Mutating a nanobody against a DUF1905 domain-containing protein

The target is a DUF1905 domain-containing protein from Alphaproteobacteria.

Target sequence: MKGRSALPLVETLTHTGPLWRWTGESGSGTWHFLTIDGEAGEALSGTAVMRKLEGTSRGFGSIKVKARIGESAFATSVFPSRSGNGWLLPIKAAVRKAEGLAEGDIVEVMLEF

Starting nanobody sequence: QVQLQESGGGSVQPGGSLTLSCAASGYSLSKYINGWFRQAPGKENEGVAAITPSSGYTTYADSVKGRFTISRDNAKDTVYLRMNSLKPEDTAIYYCASVPVRLRSGTQFDYWGQGTQVTVSS

Here is the predicted structure of the unmutated complex.
């Protein structure tokens, strides 16, 4: 039996959007993000609400995700945007190098959370 | 005045079914994530289910997956929780809640209902 998905216990959602760059206020570094909005953004927000309903969390902080871009798979956290419109997914330099990504590129990512 | 009103609670035997309703008044559900949580005496709150406004994405607690279904009727501004195959451990006060879909770090739930009792006993 090849690659049997025993049960669909974790939903995989796909998002496509531009890679963008942000430089820290103190010059502490440069970050690259995808903004996860639309359907995937709503799914993240619903997950955050469900987790807050389960206990006393201190607001809607980060969500741990597993991500895949091309052949690169990685684990990280997504964070709510300051505007409240979507979640920020950081894309580390190793992933950008492996996948040939630059600011402005349209990137497809698969997320599990 | 903006309010959430739960209804549909009651007593059933194990294996029975109930459907809870949560009617919103004074606002539209279209920009809100809606959820249900429950609390039994002496136990911590447990999140039950949540549904998003645009895509209708749903999430469930593991303890209720496959038995409970959350849904929404935007024309009636009502959220439902269909509960099948009820067990004694589902006995609790069930509350509905709403929060803006545009979540920020400090966002709090805007609206809560008063709760409705569900009792499952043989």
């Amino acid at each position: 039996m090849k690659g049997r998905s025993a049960l669909p216990l974790v939903e995989t959602l796909t998002h496509t959007g531009p890679l963008w760059r942000w430089t820290g206020e103190s010059g502490s570094g440069t970050w690259h993000f995808l903004t996860i909005d639309g359907e995937a953004g709503e799914a993240l927000s619903g997950t955050a609400v469900m987790r807050k309903l389960e206990g006393t969390s201190r607001g809607f902080g980060s969500i741990k995700v597993k991500a895949r871009i091309g052949e690169s798979a990685f684990a990280t956290s997504v964070f709510p945007s300051r505007s409240g419109n979507g979640w920020l997914l950081p894309i580390k330099a190793a992933v950008r190098k492996a996948e040939g990504l630059a600011e402005g590129d349209i990137v497809e990512v698969m997320l599990e959370f | 005045q903006v309010q959430l009103q739960e209804s549909g609670g009651g007593s059933v035997q194990p294996g029975g079914s109930l459907t809870l309703s949560c009617a919103a008044s004074g606002y539209s559900l279209s920009k809100y994530i809606n959820g249900w949580f429950r609390q039994a005496p002496g136990k911590e709150n447990e999140g039950v289910a949540a549904i998003t406004p645009s895509s209708g994405y749903t999430t469930y607690a593991d303890s209720v997956k496959g038995r409970f279904t959350i849904s929404r009727d935007n024309a009636k501004d009502t959220v439902y929780l269909r509960m099948n195959s009820l067990k004694p451990e589902d006995t609790a006060i069930y509350y509905c809640a709403s929060v803006p879909v545009r979540l920020r770090s400090g966002t709090q739930f805007d609206y809560w209902g008063q709760g409705t009792q569900v009792t499952v006993s043989s």

Every structure here is a computed model, and every effect on binding is predicted from those models rather than measured.

1. We assess P53R with S55T, and the mutant is predicted to bind far worse than the starting design. In the binder's CDR2 loop, P53 originally rests against target E42, while S55 touches target E39 and hydrogen-bonds to E42 through both backbone and side chain. The mutant cannot be placed reliably on the target. Losing proline's rigidity may disturb the loop, but the two mutations' effects cannot be separated.

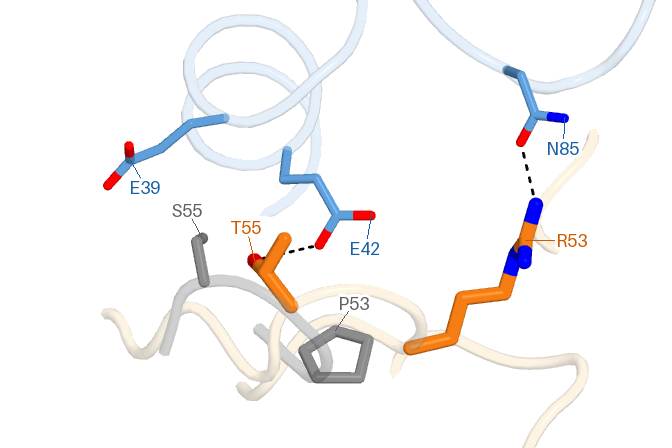
P53R and S55T near target E39, E42 and N85, with old side chains gray, new ones orange and target residues blue. Throughout, dashed lines are the polar contacts of just the one model drawn; the discussion ignores those that don't recur across predictions.

2. Here the starting design carries S105K, which greatly weakens predicted binding. S105, in CDR3, makes a backbone-to-backbone hydrogen bond with target F60. Lysine could in principle keep that bond, so its length or charge may be the difficulty, though the model gives no dependable arrangement to inspect.

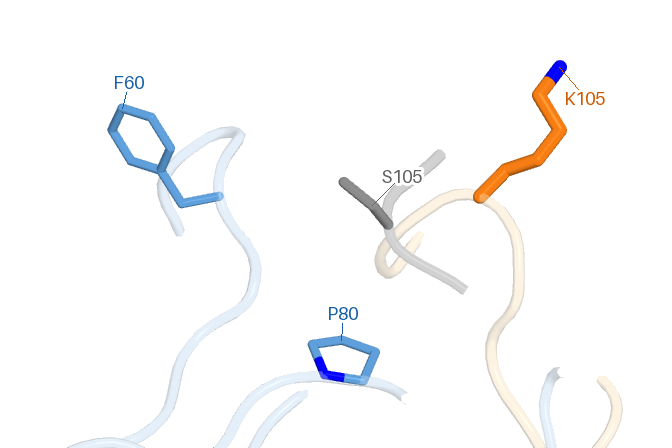
S105K beside target F60 and P80.

3. The thing to know about I33A with L103P is that the pair strengthens the predicted interaction. In CDR1, I33 lay against target S45, G46 and V49, and alanine keeps only V49. In CDR3, L103 touched target S45, V49 and F60, whereas proline meets target P80. The binder shifts, gaining a backbone hydrogen bond from its framework G47 to target E54 and contact between its A50 and target V49, while losing two backbone bonds to target E42. Less bulk may let it settle better against the target helix. Both mutations are carried forward.

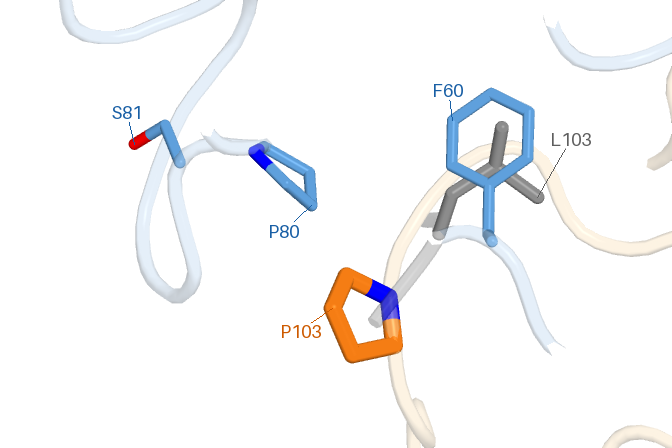
L103P with target F60, P80 and S81, the old binder laid onto the new pose.

4. Assessing V101I, we find predicted binding about equal to that of the best design so far. This CDR3 valine has no consistent partner, and the larger isoleucine reaches target F60. An added hydrophobic contact need not bring a gain, and valine stays.

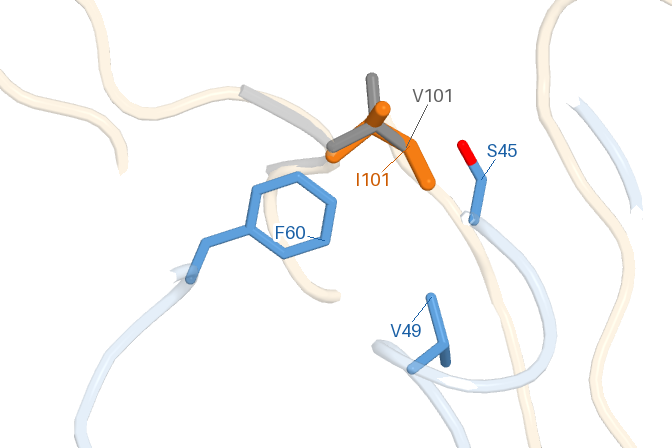
V101I with target S45, V49 and F60.

5. This mutant carries T52H and P103M, and is predicted to fall far below the best design so far. T52, in CDR2, sits against target E42 and hydrogen-bonds to it, while P103 leans on target P80. No trustworthy pose emerges. Histidine may crowd the glutamate, or methionine may loosen CDR3.

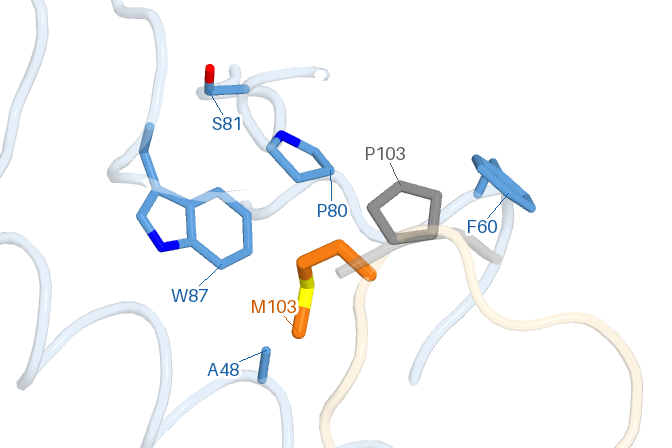
P103M among target A48, F60, P80, S81 and W87.

6. The point about Y57R is that it sharply weakens the modelled interaction. The CDR2 tyrosine lies against target E42 and A43, and with arginine the binder finds no well-defined position. A positive charge might seem to suit a nearby glutamate, but the result suggests that the aromatic ring's fit matters more.

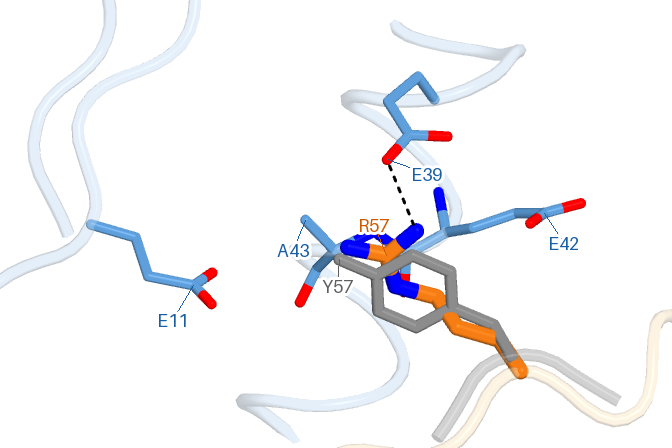
Y57R near target E11, E39, E42 and A43.

7. We assess Y57A with P103L, and the binder is predicted to underperform the best design so far by a wide margin. Alanine removes the ring that covers target E42 and A43, and leucine replaces the proline touching target P80. The new contacts are too uncertain to read. Losing the tyrosine would fit mutant 6, although restoring leucine may also contribute.

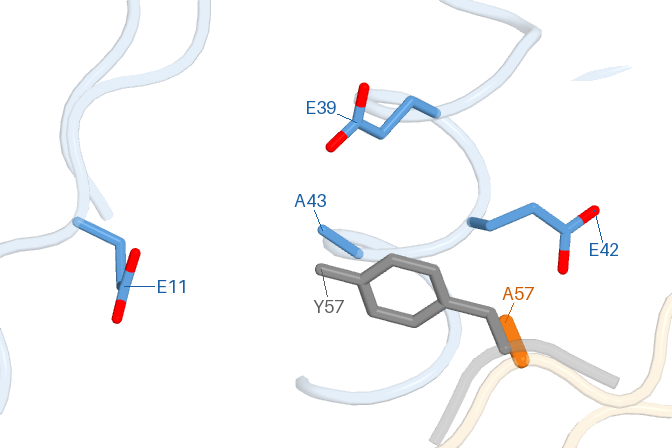
Y57A near target E11, E39, E42 and A43.

8. Here the binder carries A33L and T59L, and trails the best design so far in predicted binding. Residue 33 trades target V49 for G46, while residue 59, in CDR2, still touches target G46 and M50. The binder moves, recovering backbone bonds to target E42 but separating its A50 from target V49. This partly undoes the changes of mutant 3, perhaps because position 33 is bulky again.

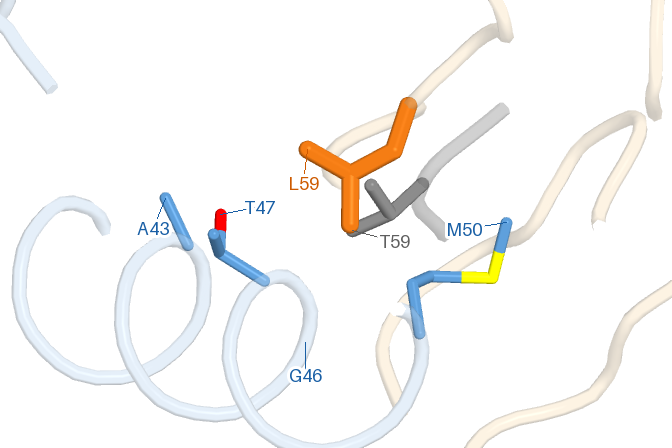
T59L with target A43, G46, T47 and M50.

9. What to know about T52K with R102F is that together they greatly weaken the predicted interaction. Lysine removes the threonine hydroxyl suited to bonding with target E42, and phenylalanine replaces a CDR3 arginine that only grazes target S81, G84 and N85. The model settles on no reliable complex. As in mutant 5, a larger residue at binder position 52 is a plausible but unisolated cause.

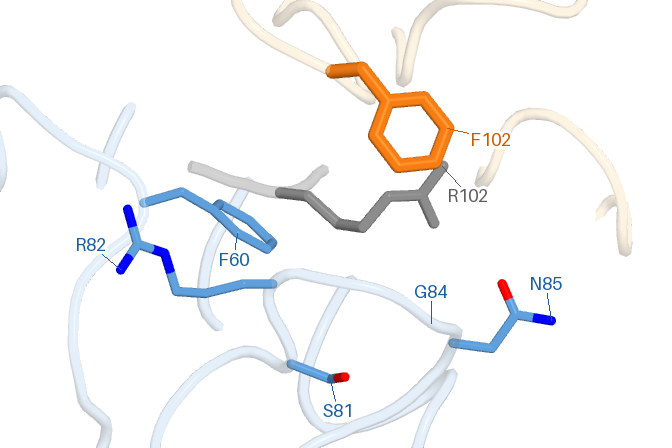
R102F with target F60, S81, R82, G84 and N85, the mutant laid onto the earlier design's pose.

10. Assessing T59S with R102Y, we find weaker predicted binding than in the best design so far. Tyrosine reaches much more of the target than arginine did, touching D37, G41 and G84 through W87 and hydrogen-bonding to the G38 backbone. Serine, however, loses target G46 and only brushes M50. The binder shifts, and its G47 no longer bonds to target E54. These losses may outweigh the ring's new contacts.

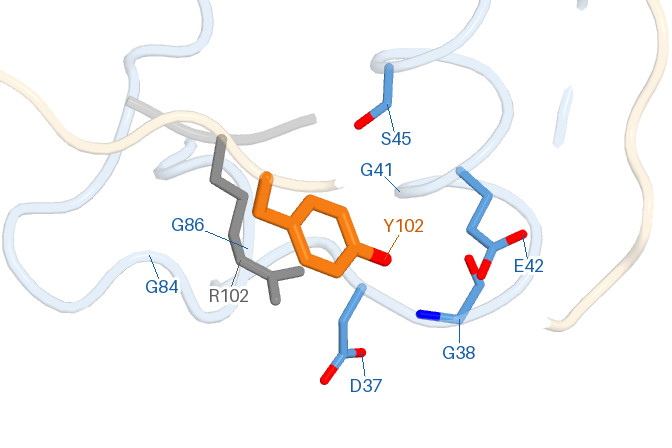
R102Y with target D37, G38, G41, G84 and G86, the old binder laid onto the new pose.

11. This mutant carries T59K and R102Q, and is expected to bind less well than the best design so far. Lysine keeps target G46 and M50, adding a salt bridge to target E11 and a hydrogen bond to target T47. Glutamine rests on target G84, and binder T52 loses its packing against target E42. The new polar bonds may not repay the cost of stripping water from lysine, but either mutation could be responsible.

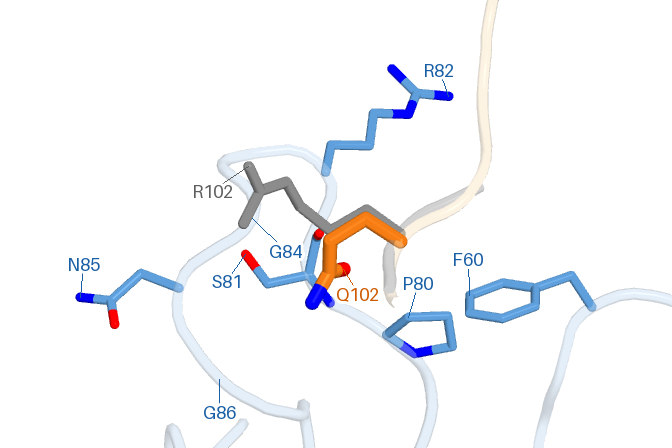
R102Q with target F60, P80, S81, G84 and N85.

12. The thing to know about R102H is that it strengthens the predicted interaction. Where arginine skimmed the target loop, histidine nestles against target P80, N85, G86 and W87 and hydrogen-bonds to the backbones of target S81 and N85. A compact ring with polar nitrogens seems well suited to these backbone groups. Binder P100 and P103 gain contacts with target F60 and R82 respectively, and binder S55 regains its backbone bond to target E42. R102H is carried forward.

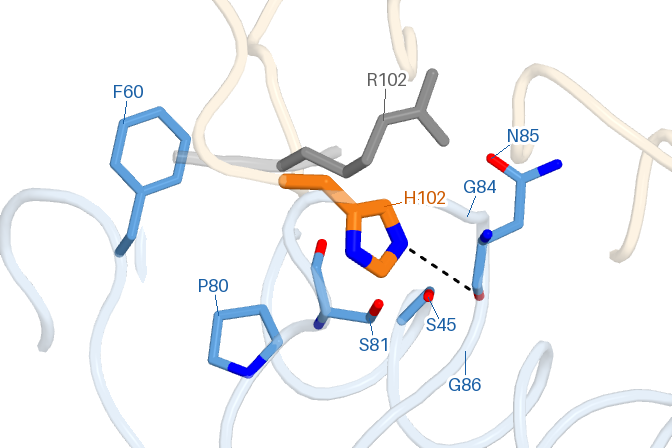
R102H with target P80, S81, G84, N85 and G86.

13. We assess S55T, and the binder is predicted to underperform the best design so far. Threonine keeps the side-chain hydrogen bond to target E42 but loses the backbone one. In CDR3, H102 loses its bond to target S81 and its packing against N85, and P103 leaves target R82. The extra methyl group may subtly alter how the binder sits.

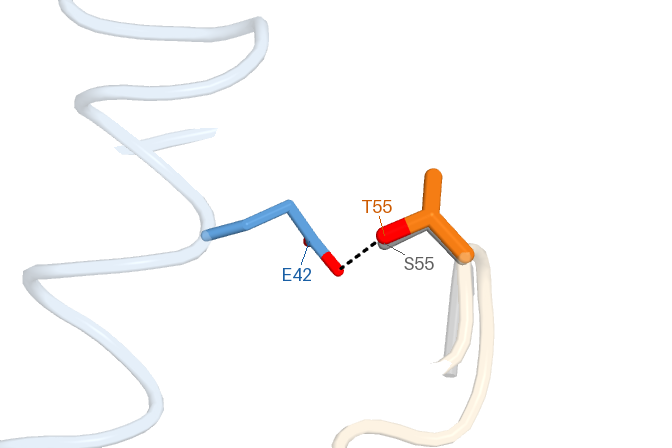
S55T beside target E42.

14. Here the binder carries V99I and P100L, and outperforms the best design so far in predicted binding. In CDR3, isoleucine touches target V49 and K52 just as valine did. Leucine gives up proline's backbone bond to target K52 and its contact with target F60, finding no lasting partner. Framework W112 gains target L53, while contacts from binder A33 to target V49 and binder P103 to target F60 fade. These contacts do not readily explain the gain. Both mutations are carried forward.

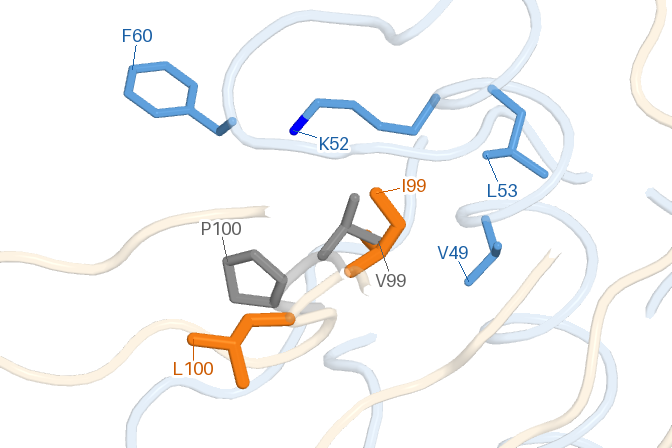
V99I and P100L with target V49, K52, L53 and F60.

15. The point about S55T on this updated binder is that it leaves the predicted interaction about the same. Threonine now preserves serine's packing and both kinds of hydrogen bond to target E42. Compare mutant 13: the cost of a mutation can depend on the rest of the sequence. Serine stays.

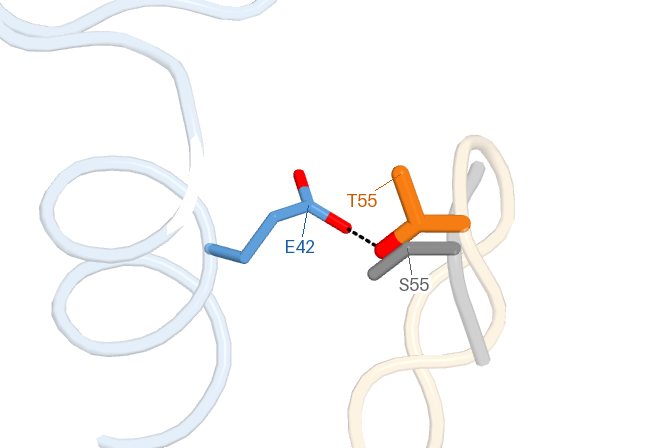
S55T with target E42.

16. Assessing K31D with T107N, we find that the binder is predicted to perform like the best design so far. Neither position, in CDR1 and CDR3 respectively, holds a steady contact before or after, which probably explains why even a charge reversal is tolerated. Binder H102 loses a bond to the target G86 backbone at no evident cost. Neither mutation is kept.

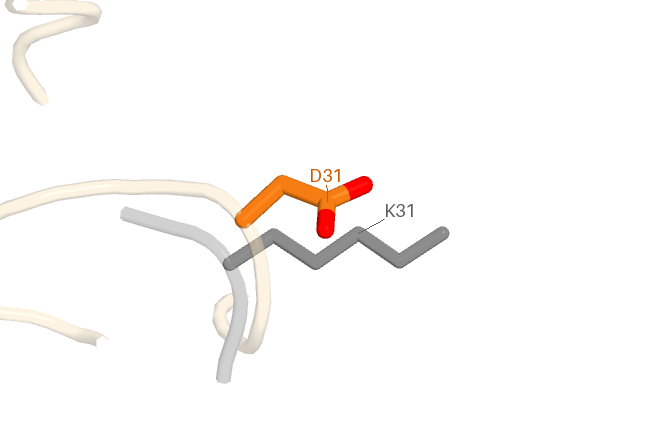
K31D, with no target residue close enough to be drawn.

17. This mutant carries A33D, which puts predicted binding far below that of the best design so far. Alanine lightly touches target V49, whereas aspartate presses against it, and burying a charge beside that hydrophobic side chain is probably costly. Binder S55 also loses its backbone bond and packing with target E42, and binder V101 moves from target S45 to A48.

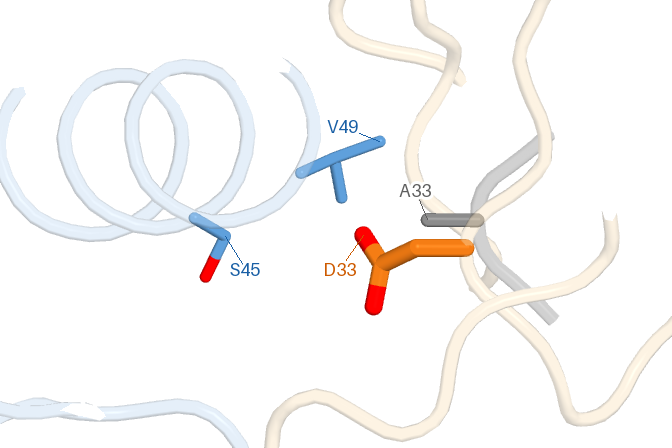
A33D beside target S45 and V49.

18. What to know about S55T with S105P is that the pair leaves predicted binding essentially unchanged. Threonine retains the side-chain bond to target E42 but not the backbone bond, and binder R104 loses its bond to target G84. Position 105 no longer engages the target as it did at the start, which may be why proline is tolerated. Neither mutation is kept.

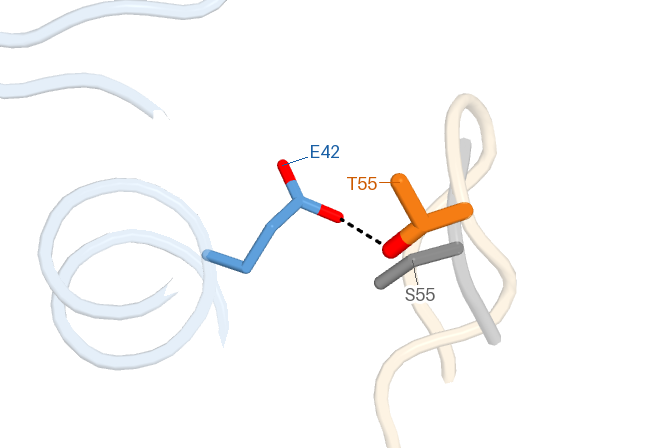
S55T next to target E42.

19. We assess T52P with S54N, and the binder is predicted to fall far short of the best design so far. Both original residues hydrogen-bond to target E42. Proline touches that glutamate but has no hydrogen-bond donor, asparagine scarcely meets it, and binder S55 loses its backbone bond to it. Binder Y57 gains target E39, while binder R104 loses its bond to target G84. Dismantling the network around target E42 is the likeliest explanation.

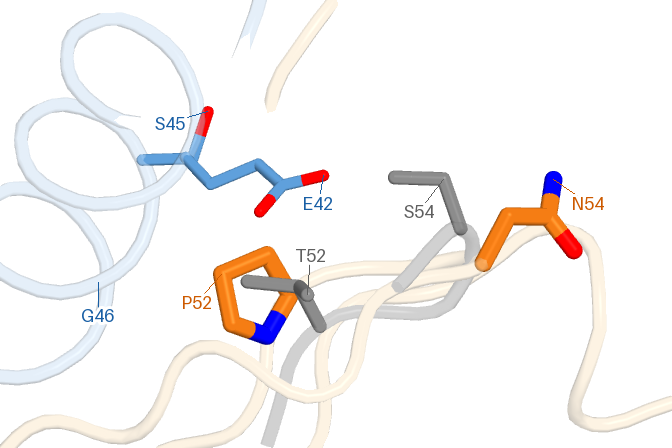
T52P and S54N with target E42, S45 and G46.

The best design overall is mutant 14, which carries I33A, V99I, P100L, R102H and L103P. Its interface is modelled with confidence, and it is predicted to bind far better than the starting design.

Final sequence: QVQLQESGGGSVQPGGSLTLSCAASGYSLSKYANGWFRQAPGKENEGVAAITPSSGYTTYADSVKGRFTISRDNAKDTVYLRMNSLKPEDTAIYYCASILVHPRSGTQFDYWGQGTQVTVSS

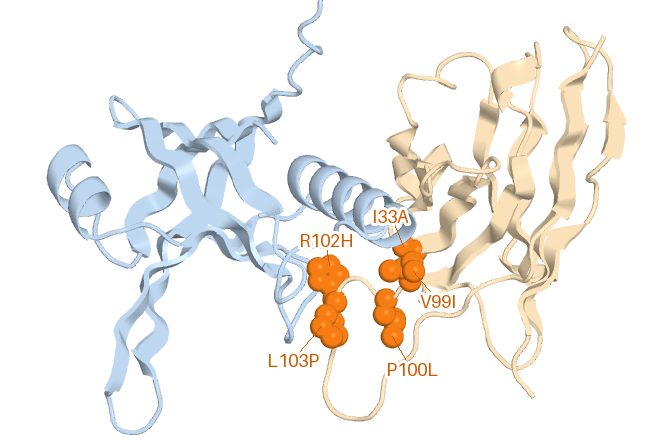
The whole final complex, with the target pale blue, the binder pale orange and side chains that differ from the start as orange spheres.

The predictions favor a binder that surrounds target E42 with small hydroxyl side chains, at T52, S54 and S55, and lays the aromatic Y57 alongside. Along the target helix from G46 to L53, they favor small, uncharged A33 and A50, threonine at 59 and hydrophobic I99, supported by framework F37 and W112. Binder G47 bonds to target E54, and binder D110 forms a salt bridge with target K52. At the target's P80 to W87 segment, histidine at binder position 102 is the one individually demonstrated predicted gain, with P103 and R104 making contacts beside it. I99 with L100, like A33 with P103, helped as a pair, and T59 was never changed alone.

The predictions argue against aspartate at binder position 33 and against replacing Y57. Less certainly, because the evidence comes from double mutants, they discourage bulk at 33 and large residues or proline at 52. Added contacts alone are a poor guide, especially when they come at the expense of the existing fit against the helix.